Fitting a nanobody to the chemotaxis protein CheE

This site on the bacterial chemotaxis protein CheE poses a mixed chemical problem. Its helices carry many acidic side chains among small nonpolar patches, and a binder that covers them must make up for the water it displaces from those charges. All structures and outcomes here are computed predictions, and none has been confirmed by experiment.

Target sequence: MTVITHNRRRSRLSTLVDQPGGVSVGVALNQARANLAGLESRSREIIQEQVTALAAMPAPVGVDETALDKAYAHASAVIDAAGPFELNDLCAAAANLCDLIDAAPEGRSFDWRVVTVHAQALRLLLTLPAEAADARAKVLDSLKDVLKAKVPGAGEPEA

Starting nanobody: EVQLVESGGGLVQPGGSLRLSCAASRFKISRNYMYWVRQAPGKGLEWVSEIKPFTDDTKYPDSVKGRFTISRDNAKNTLYLQMNSLRPEDTAVYYCAAIKRRWINGVLPVIKGYRGQGTLVTVSS

This is the structural model for those sequences.
């Protein structure tokens, strides 16, 4: 098994902002900042749509791999939308759900309360003020506790 | 343990076709970005196709676009590569690969890659 590691760093916009001075530099900087803010706002709208769709999913009866795939798709879409803007709490919460679904034994029904709790946590993280770090950390810790309880050892880092 | 097992390689004449298969176990191809990559003798790895989870959107480099088609069967948990109009420069070991993103400690995701043992495709007269 080969492990390939990539780290995505800051956008090129941050490198453009290091030159104060002339009018053309200032204009380019202001337009870059405005474009970034617009992209983040749209990203948050996408995340809201995915979380709403996840929360609206009816709990399946019995074994339903299609329902698990759909829940996984919504969580993955949150990660994809949140990652470029370093919305790390949203990424962590959605990834926690993905890990729980990935660990689910094949051929057994899934405890859909896990999906419901993660959808509610994602909604809360979207509405909490940016400065509410303690509240955000408590939400994430409670989700990590669900993962530890359902899948012992699953939260351990891999080399 | 995740396993990806390729099959369907062999010797084929230029202009011919082959279909590669990749059976996955302990890993759901429906949920992950899946790839075919190849390694020609003495060269590095080159990706030759990508399929996204759920939407089945596909991507190809110019070197194979129009000739290769990636697909999957989620019920069989199997990935495919249809290769048409094969050329001698397509000779390579072909690998089925998957990339899973992990979010660790609030930093950018670490990419964990999986690939199988490969299947040899030889395009020669």

Numbering is sequential along each chain and follows no antibody scheme. Each candidate makes two replacements in the baseline, the best nanobody so far, and is compared with it. CDR1, CDR2 and CDR3 are the nanobody's binding loops.

The first candidate changes tyrosine 33 to serine in CDR1 and tryptophan 103 to isoleucine in CDR3. Tyr33 has no lasting contact, while Trp103 rests against target Gly83, Asn88 and Cys91. The pair is predicted to be neutral and is not kept. The binder shifts, and Ile103 only grazes target Ala92 and Ala95, suggesting that the large ring is dispensable at this stage.

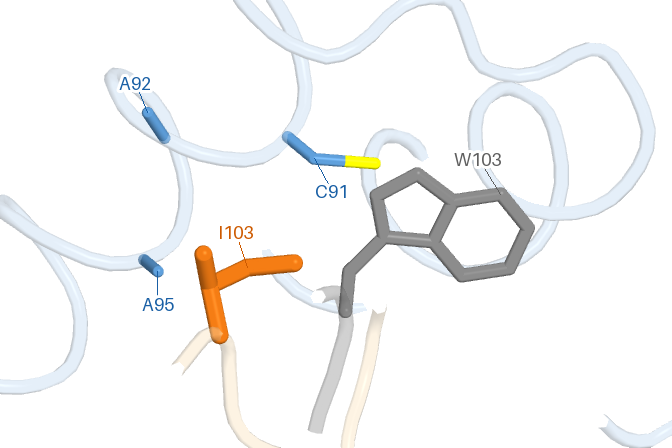
Tryptophan 103 to isoleucine near target Cys91, Ala92 and Ala95, with the old side chain gray, the new one orange and target residues blue. These views use one predicted model apiece and draw its polar contacts as dashes; a bond that most other predictions lack is treated as absent in the text.

Next come threonine 55 to serine in CDR2 and isoleucine 111 to valine in CDR3. Neither original residue holds onto the target. Predicted affinity is about the same, so the baseline stays. In a shifted pose, Val111 brushes target Ser24 and Val25, binder Trp47 meets target Leu13, and binder Trp103 leaves target Gly83. These small changes may cancel.

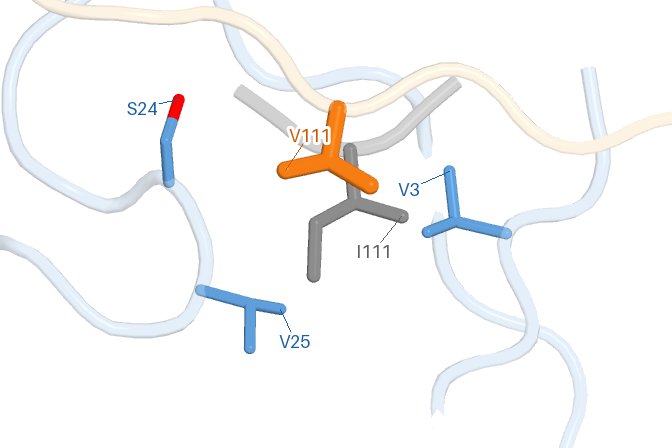
Isoleucine 111 to valine, with target Val3, Ser24 and Val25.

Lysine 28 to asparagine in CDR1 is then paired with isoleucine 111 to valine. Lys28 forms a salt bridge, a pairing of opposite charges, with target Glu106. This candidate is a poorer predicted binder and cannot be placed reliably on the target. Since Val111 is tolerated in the previous candidate, the lost charge is the likelier cause.

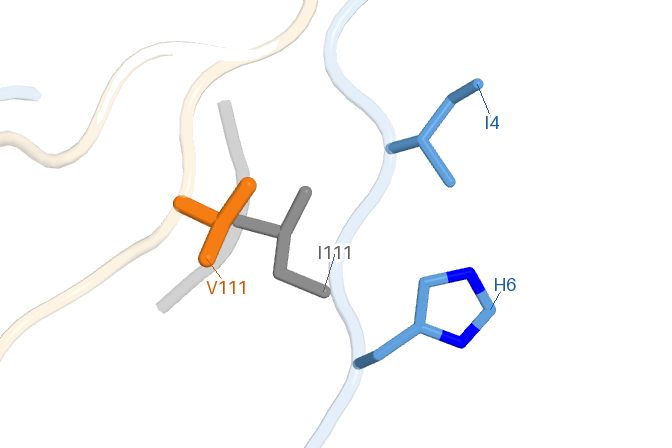
Isoleucine 111 to valine, overlaid on the baseline pose beside target Ile4 and His6.

Another candidate changes serine 30 to aspartate in CDR1 and isoleucine 111 to leucine. Ser30 makes a hydrogen bond to target Asp69. Predicted affinity falls, and no dependable pose emerges. A plausible reason is that Asp30 puts a negative charge against an acidic partner.

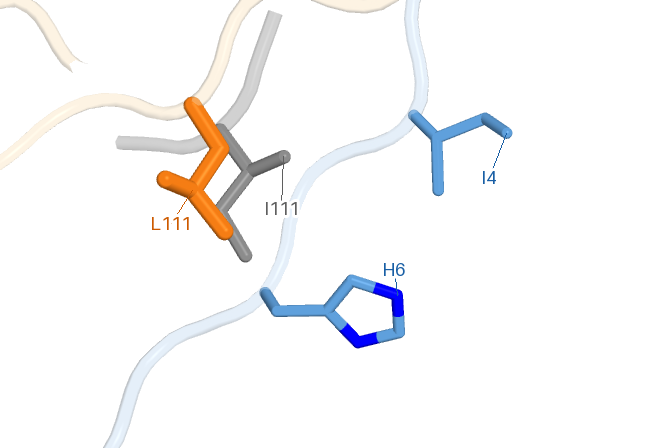
Isoleucine 111 to leucine, overlaid on the baseline pose beside target Ile4 and His6.

Lysine 28 to tyrosine comes with arginine 31 to lysine, also in CDR1. Lys28 pairs with target Glu106, while Arg31 bridges target Glu65, Asp69 and Asp102 and lies against Tyr72. The combination is predicted to be strongly deleterious, and the pose is uncertain. Lysine keeps the charge but may not reach several acids as arginine's broad guanidinium group does. Losing Lys28 could also contribute.

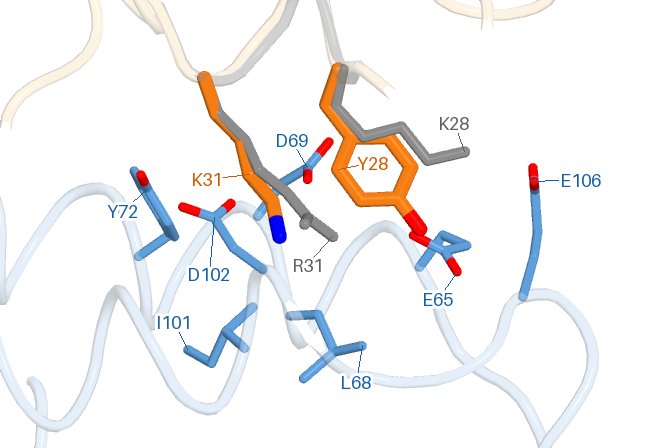
Arginine 31 to lysine and lysine 28 to tyrosine, overlaid near target Glu65, Asp69, Asp102 and Glu106.

Arginine 31 to asparagine and tryptophan 103 to leucine alter both the link to those three acids and the packing around target Cys91. Predicted affinity falls steeply, with no clear placement. Because the similar isoleucine is tolerated at binder position 103, suspicion rests on the short, uncharged Asn31.

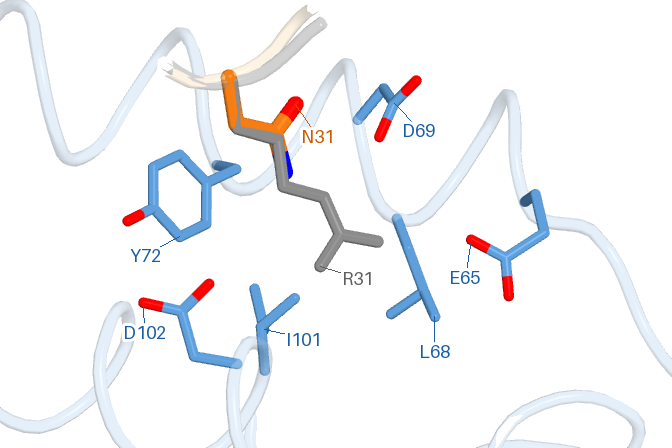
Arginine 31 to asparagine, overlaid near target Glu65, Asp69, Tyr72 and Asp102.

The next candidate changes serine 30 to arginine and, in CDR2, phenylalanine 54 to leucine. Ser30 bonds to target Asp69, and Phe54 covers target Asp69, Tyr72 and Ala73. The predicted effect is neutral, leaving the baseline in place. After a shift, Arg30 bridges target Glu65 and Asp69, but Leu54 retains only Ala73. Binder Arg31 loses target Asp102, and CDR3 trades some packing contacts for others, so gains may offset losses.

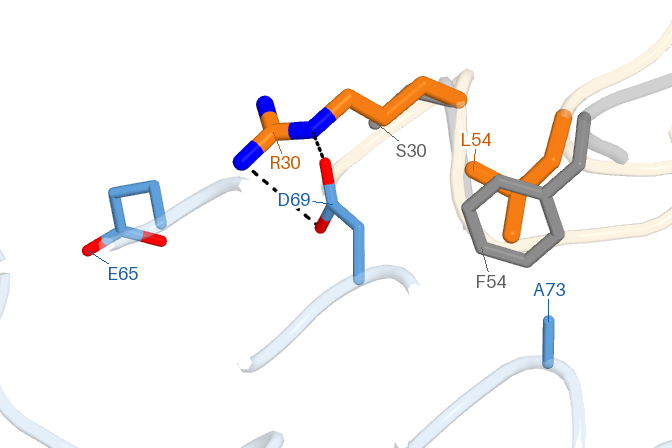
Phenylalanine 54 to leucine and serine 30 to arginine, with target Glu65, Asp69 and Ala73.

Arginine 31 to isoleucine is tried with valine 110 to glutamine in CDR3. Arg31 engages the target's acidic cluster, whereas Val110 has no regular partner. The result is a much poorer predicted binder without a trustworthy pose. Isoleucine offers the acids neither charge nor side-chain hydrogen bonds, which probably explains much of the loss.

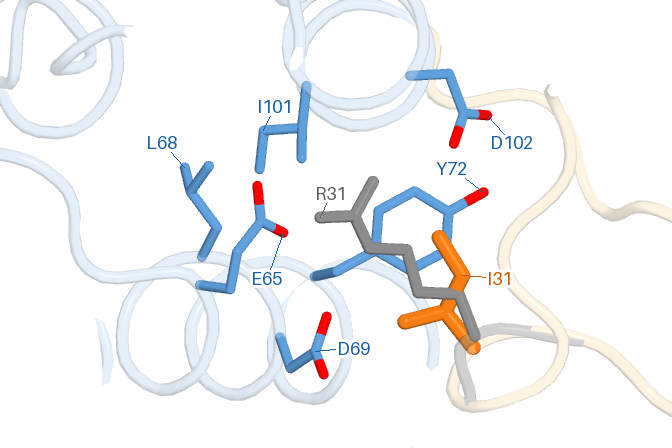
Arginine 31 to isoleucine, overlaid near target Glu65, Asp69, Tyr72 and Asp102.

Two CDR3 replacements follow, arginine 101 to glutamate and lysine 112 to serine. Arg101 forms a salt bridge with target Asp80, and Lys112 makes no sustained contact. Predicted affinity rises sharply, and both replacements enter the baseline. The nanobody adopts a different pose, yet neither new residue touches the target consistently, so their contacts do not explain the gain. Lowering the loop's positive charge may favor the new arrangement, but neither replacement can be credited alone.

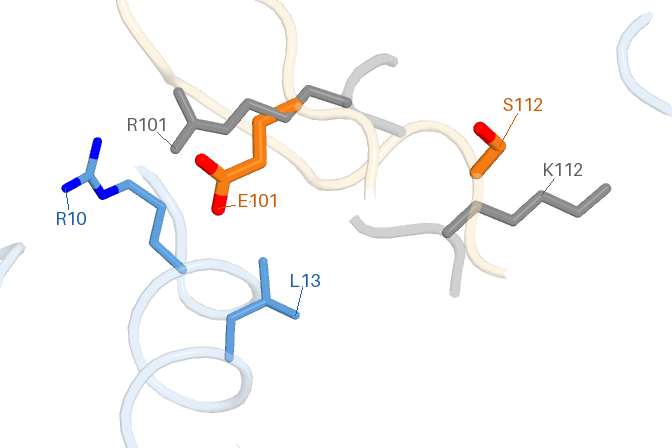
Arginine 101 to glutamate and lysine 112 to serine, with target Arg10 and Leu13.

On this baseline, lysine 59 to arginine in CDR2 joins leucine 108 to tyrosine in CDR3. Neither old residue has a stable target partner. The pair is predicted to be highly deleterious. Tyr108 finds no partner either, while Arg59 lies near target Arg10 and may be repelled. The pose shifts, and despite some new CDR3 contacts, binder Ser30 loses target Asp69 and binder Arg102 leaves target Ile79 and Ala95.

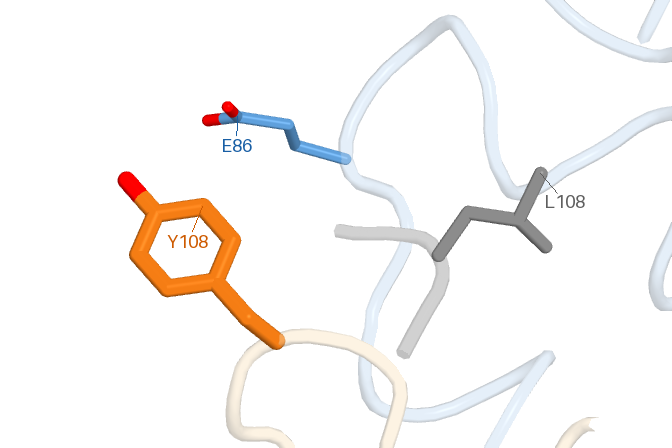
Leucine 108 to tyrosine, with target Glu86.

Phenylalanine 54 to methionine is combined with glycine 106 to tyrosine in CDR3. Phe54 now sits on target Tyr72 and Ala73, and Gly106 skims target His6, Gly83, Glu86 and Asn88. Predicted affinity drops far below the baseline, and the placement is unresolved. A bulky ring may not fit where glycine approaches the surface, and flexible methionine may pack less well than phenylalanine.

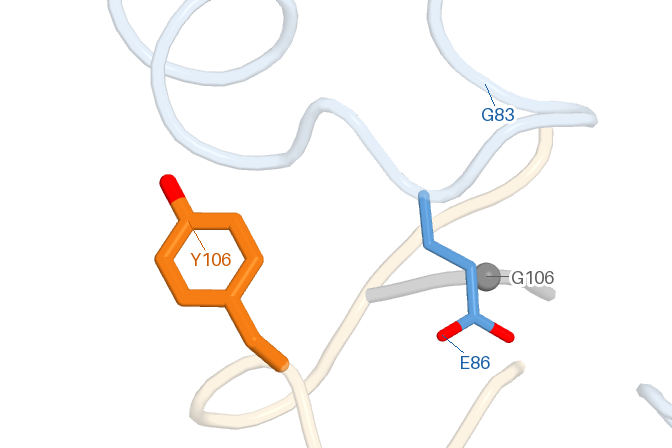
Glycine 106 to tyrosine, overlaid on the baseline pose beside target Gly83 and Glu86.

Within CDR3, the next candidate changes arginine 102 to serine and proline 109 to asparagine. Arg102 lies along target Ile79 and Ala95 and pairs with Asp99, while Pro109 has no persistent contact. This is a far poorer predicted binder. Neither new residue engages the target, and in the shifted pose binder Val107 loses target His6. Serine is probably too short to replace arginine's packing, and it lacks the charge.

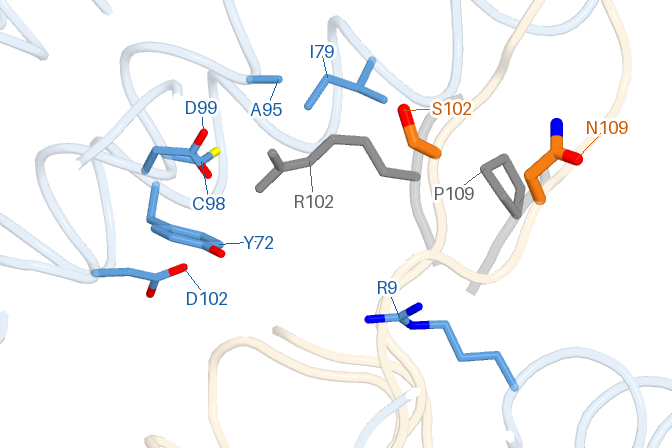
Arginine 102 to serine and proline 109 to asparagine, with target Ile79, Ala95 and Asp99.

Arginine 31 to methionine accompanies leucine 108 to aspartate. Arg31 still meets the target's three acids and Tyr72, and Leu108 remains unengaged. Predicted affinity falls heavily, with no settled pose. Methionine is long but uncharged, so length alone seems insufficient here, although Asp108 may share the blame.

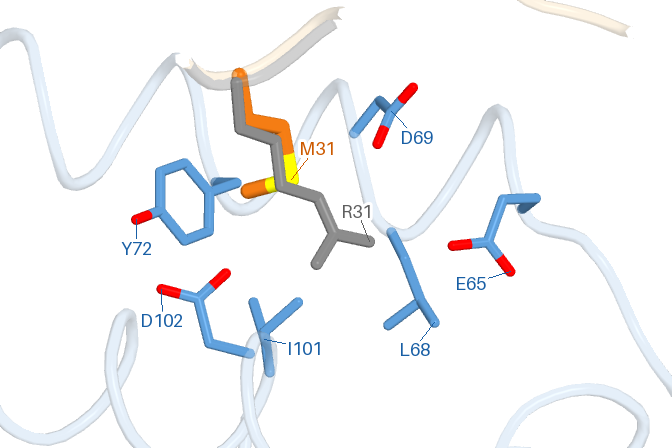
Arginine 31 to methionine, overlaid near target Glu65, Asp69, Tyr72 and Asp102.

Next are phenylalanine 54 to lysine and, in CDR3, valine 107 to asparagine. Phe54 contacts target Tyr72 and Ala73, and Val107 leans on target His6. Together they are predicted to be severely deleterious, and no reliable complex emerges. Both put polar groups where nonpolar side chains pack, which likely makes burial more costly.

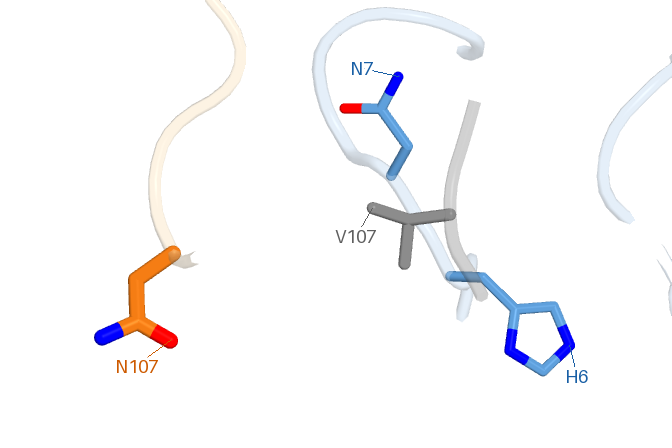
Valine 107 to asparagine, overlaid on the baseline pose beside target His6 and Asn7.

Arginine 102 to asparagine is paired with leucine 108 to aspartate. Of the two old residues, only Arg102 holds the target, at Ile79, Ala95 and Asp99. The candidate is a much poorer predicted binder whose position is uncertain. Like serine, asparagine lacks arginine's reach and charge, a likely cause that cannot be separated from the effect of Asp108.

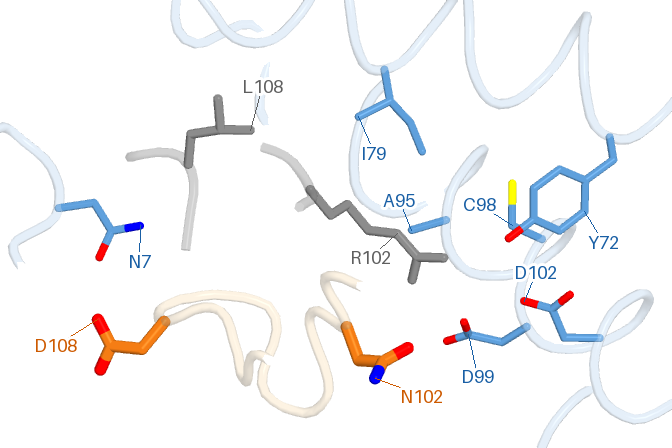
Arginine 102 to asparagine and leucine 108 to aspartate, overlaid near target Asn7, Ile79, Ala95 and Asp99.

Another CDR3 candidate changes alanine 97 to glycine and proline 109 to tryptophan. Neither old residue is in regular contact with the target. The pair is predicted to be beneficial, and both are carried forward. The pose shifts, Trp109 settles against target Gly26, Val27 and Ala28, and binder Val107 releases target His6. The broad ring plausibly helps by covering these small loop residues, though Gly97, which touches nothing steadily on the target, could act indirectly.

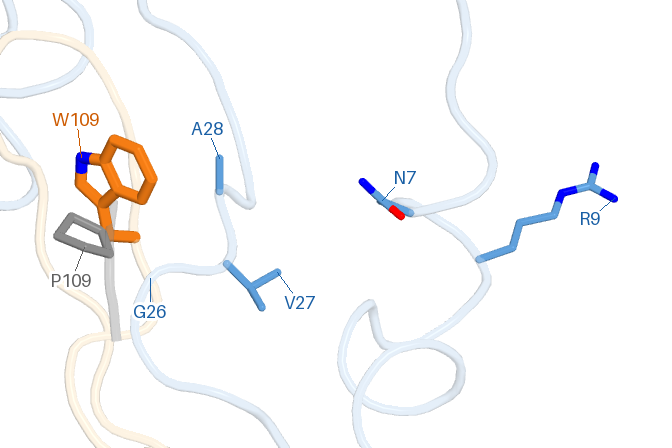
Proline 109 to tryptophan, with target Gly26, Val27 and Ala28.

Phenylalanine 54 to tyrosine is then tried with tryptophan 103 to threonine. Phe54 rests on target Tyr72 and Ala73, while Trp103 now nestles among target Asn30, Gln31, Ala32, Ile79, Gly83 and Pro84. Predicted affinity falls greatly, and the pose becomes doubtful. Threonine probably cannot fill this space, so the tolerance seen in the starting pose may no longer apply. The added hydroxyl of Tyr54 may also interfere.

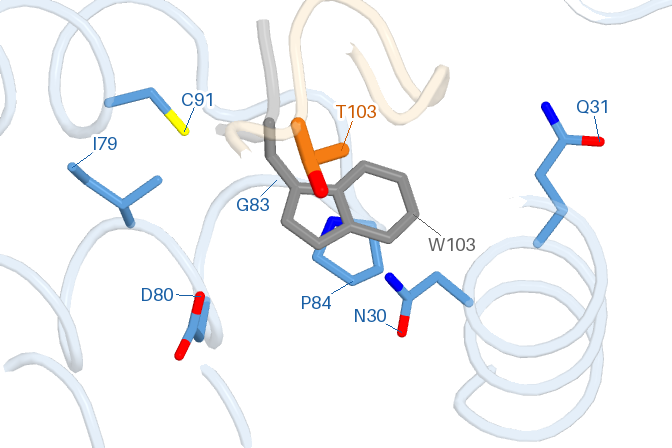
Tryptophan 103 to threonine, with target Asn30, Gln31, Ile79, Gly83 and Pro84.

Phenylalanine 54 to leucine is combined with glycine 106 to lysine. Phe54 touches target Tyr72 and Ala73, and the backbone of Gly106 hydrogen-bonds to that of target Ala32. The predicted effect is strongly deleterious. In the shifted pose Leu54 keeps both partners, while Lys106 lies against target Glu86 and close to the positive target Arg33. The lost backbone bond and charge repulsion make Lys106 the likelier cause.

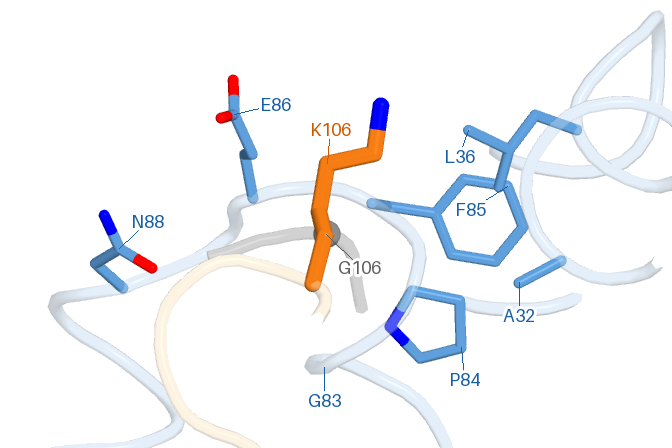
Glycine 106 to lysine, with target Ala32, Gly83, Glu86 and Asn88.

The best design overall, a far better predicted binder than the start, carries alanine 97 to glycine, arginine 101 to glutamate, proline 109 to tryptophan and lysine 112 to serine.

Final nanobody: EVQLVESGGGLVQPGGSLRLSCAASRFKISRNYMYWVRQAPGKGLEWVSEIKPFTDDTKYPDSVKGRFTISRDNAKNTLYLQMNSLRPEDTAVYYCGAIKERWINGVLWVISGYRGQGTLVTVSS

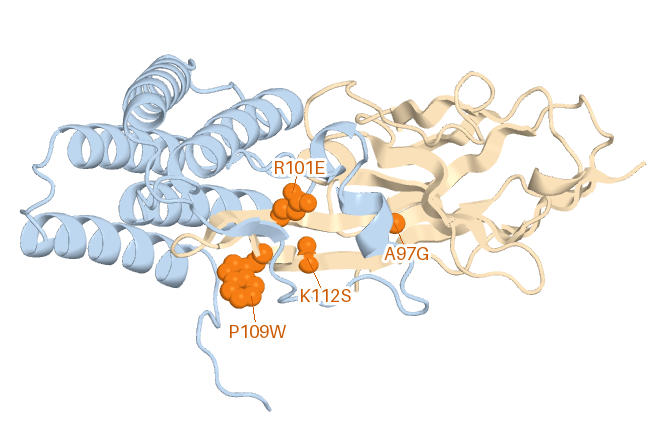
The final complex, with the target pale blue, the binder pale orange and side chains that differ from the start as orange spheres.

For this target, the predictions favor positive charge placed at particular acids. Binder Arg31 spans target Glu65, Asp69 and Asp102, and every candidate replacing it fares much worse, even with lysine. Binder Arg102 pairs with target Asp99, and binder Lys28 with target Glu65 and Glu106. Position 101 instead carries glutamate, which in the final model pairs with target Arg12.

They also favor aromatic packing, with binder Phe54 on target Tyr72 and Ala73, binder Trp103 between the target segments around Gln31 and Gly83, and binder Trp109 over target Gly26 to Ala28. Binder Gly106, Leu108 and Val110 add backbone hydrogen bonds within the target stretch from Gly26 to Ala32, while framework Trp47 covers target Ser11, Ser14 and Val17.

Because the replacements come in pairs, advice on single positions remains an inference. Within that limit, the predictions argue against giving the binder an acid at position 30, lysine at 54, short polar side chains at 102 or 103, or bulk in place of Gly106.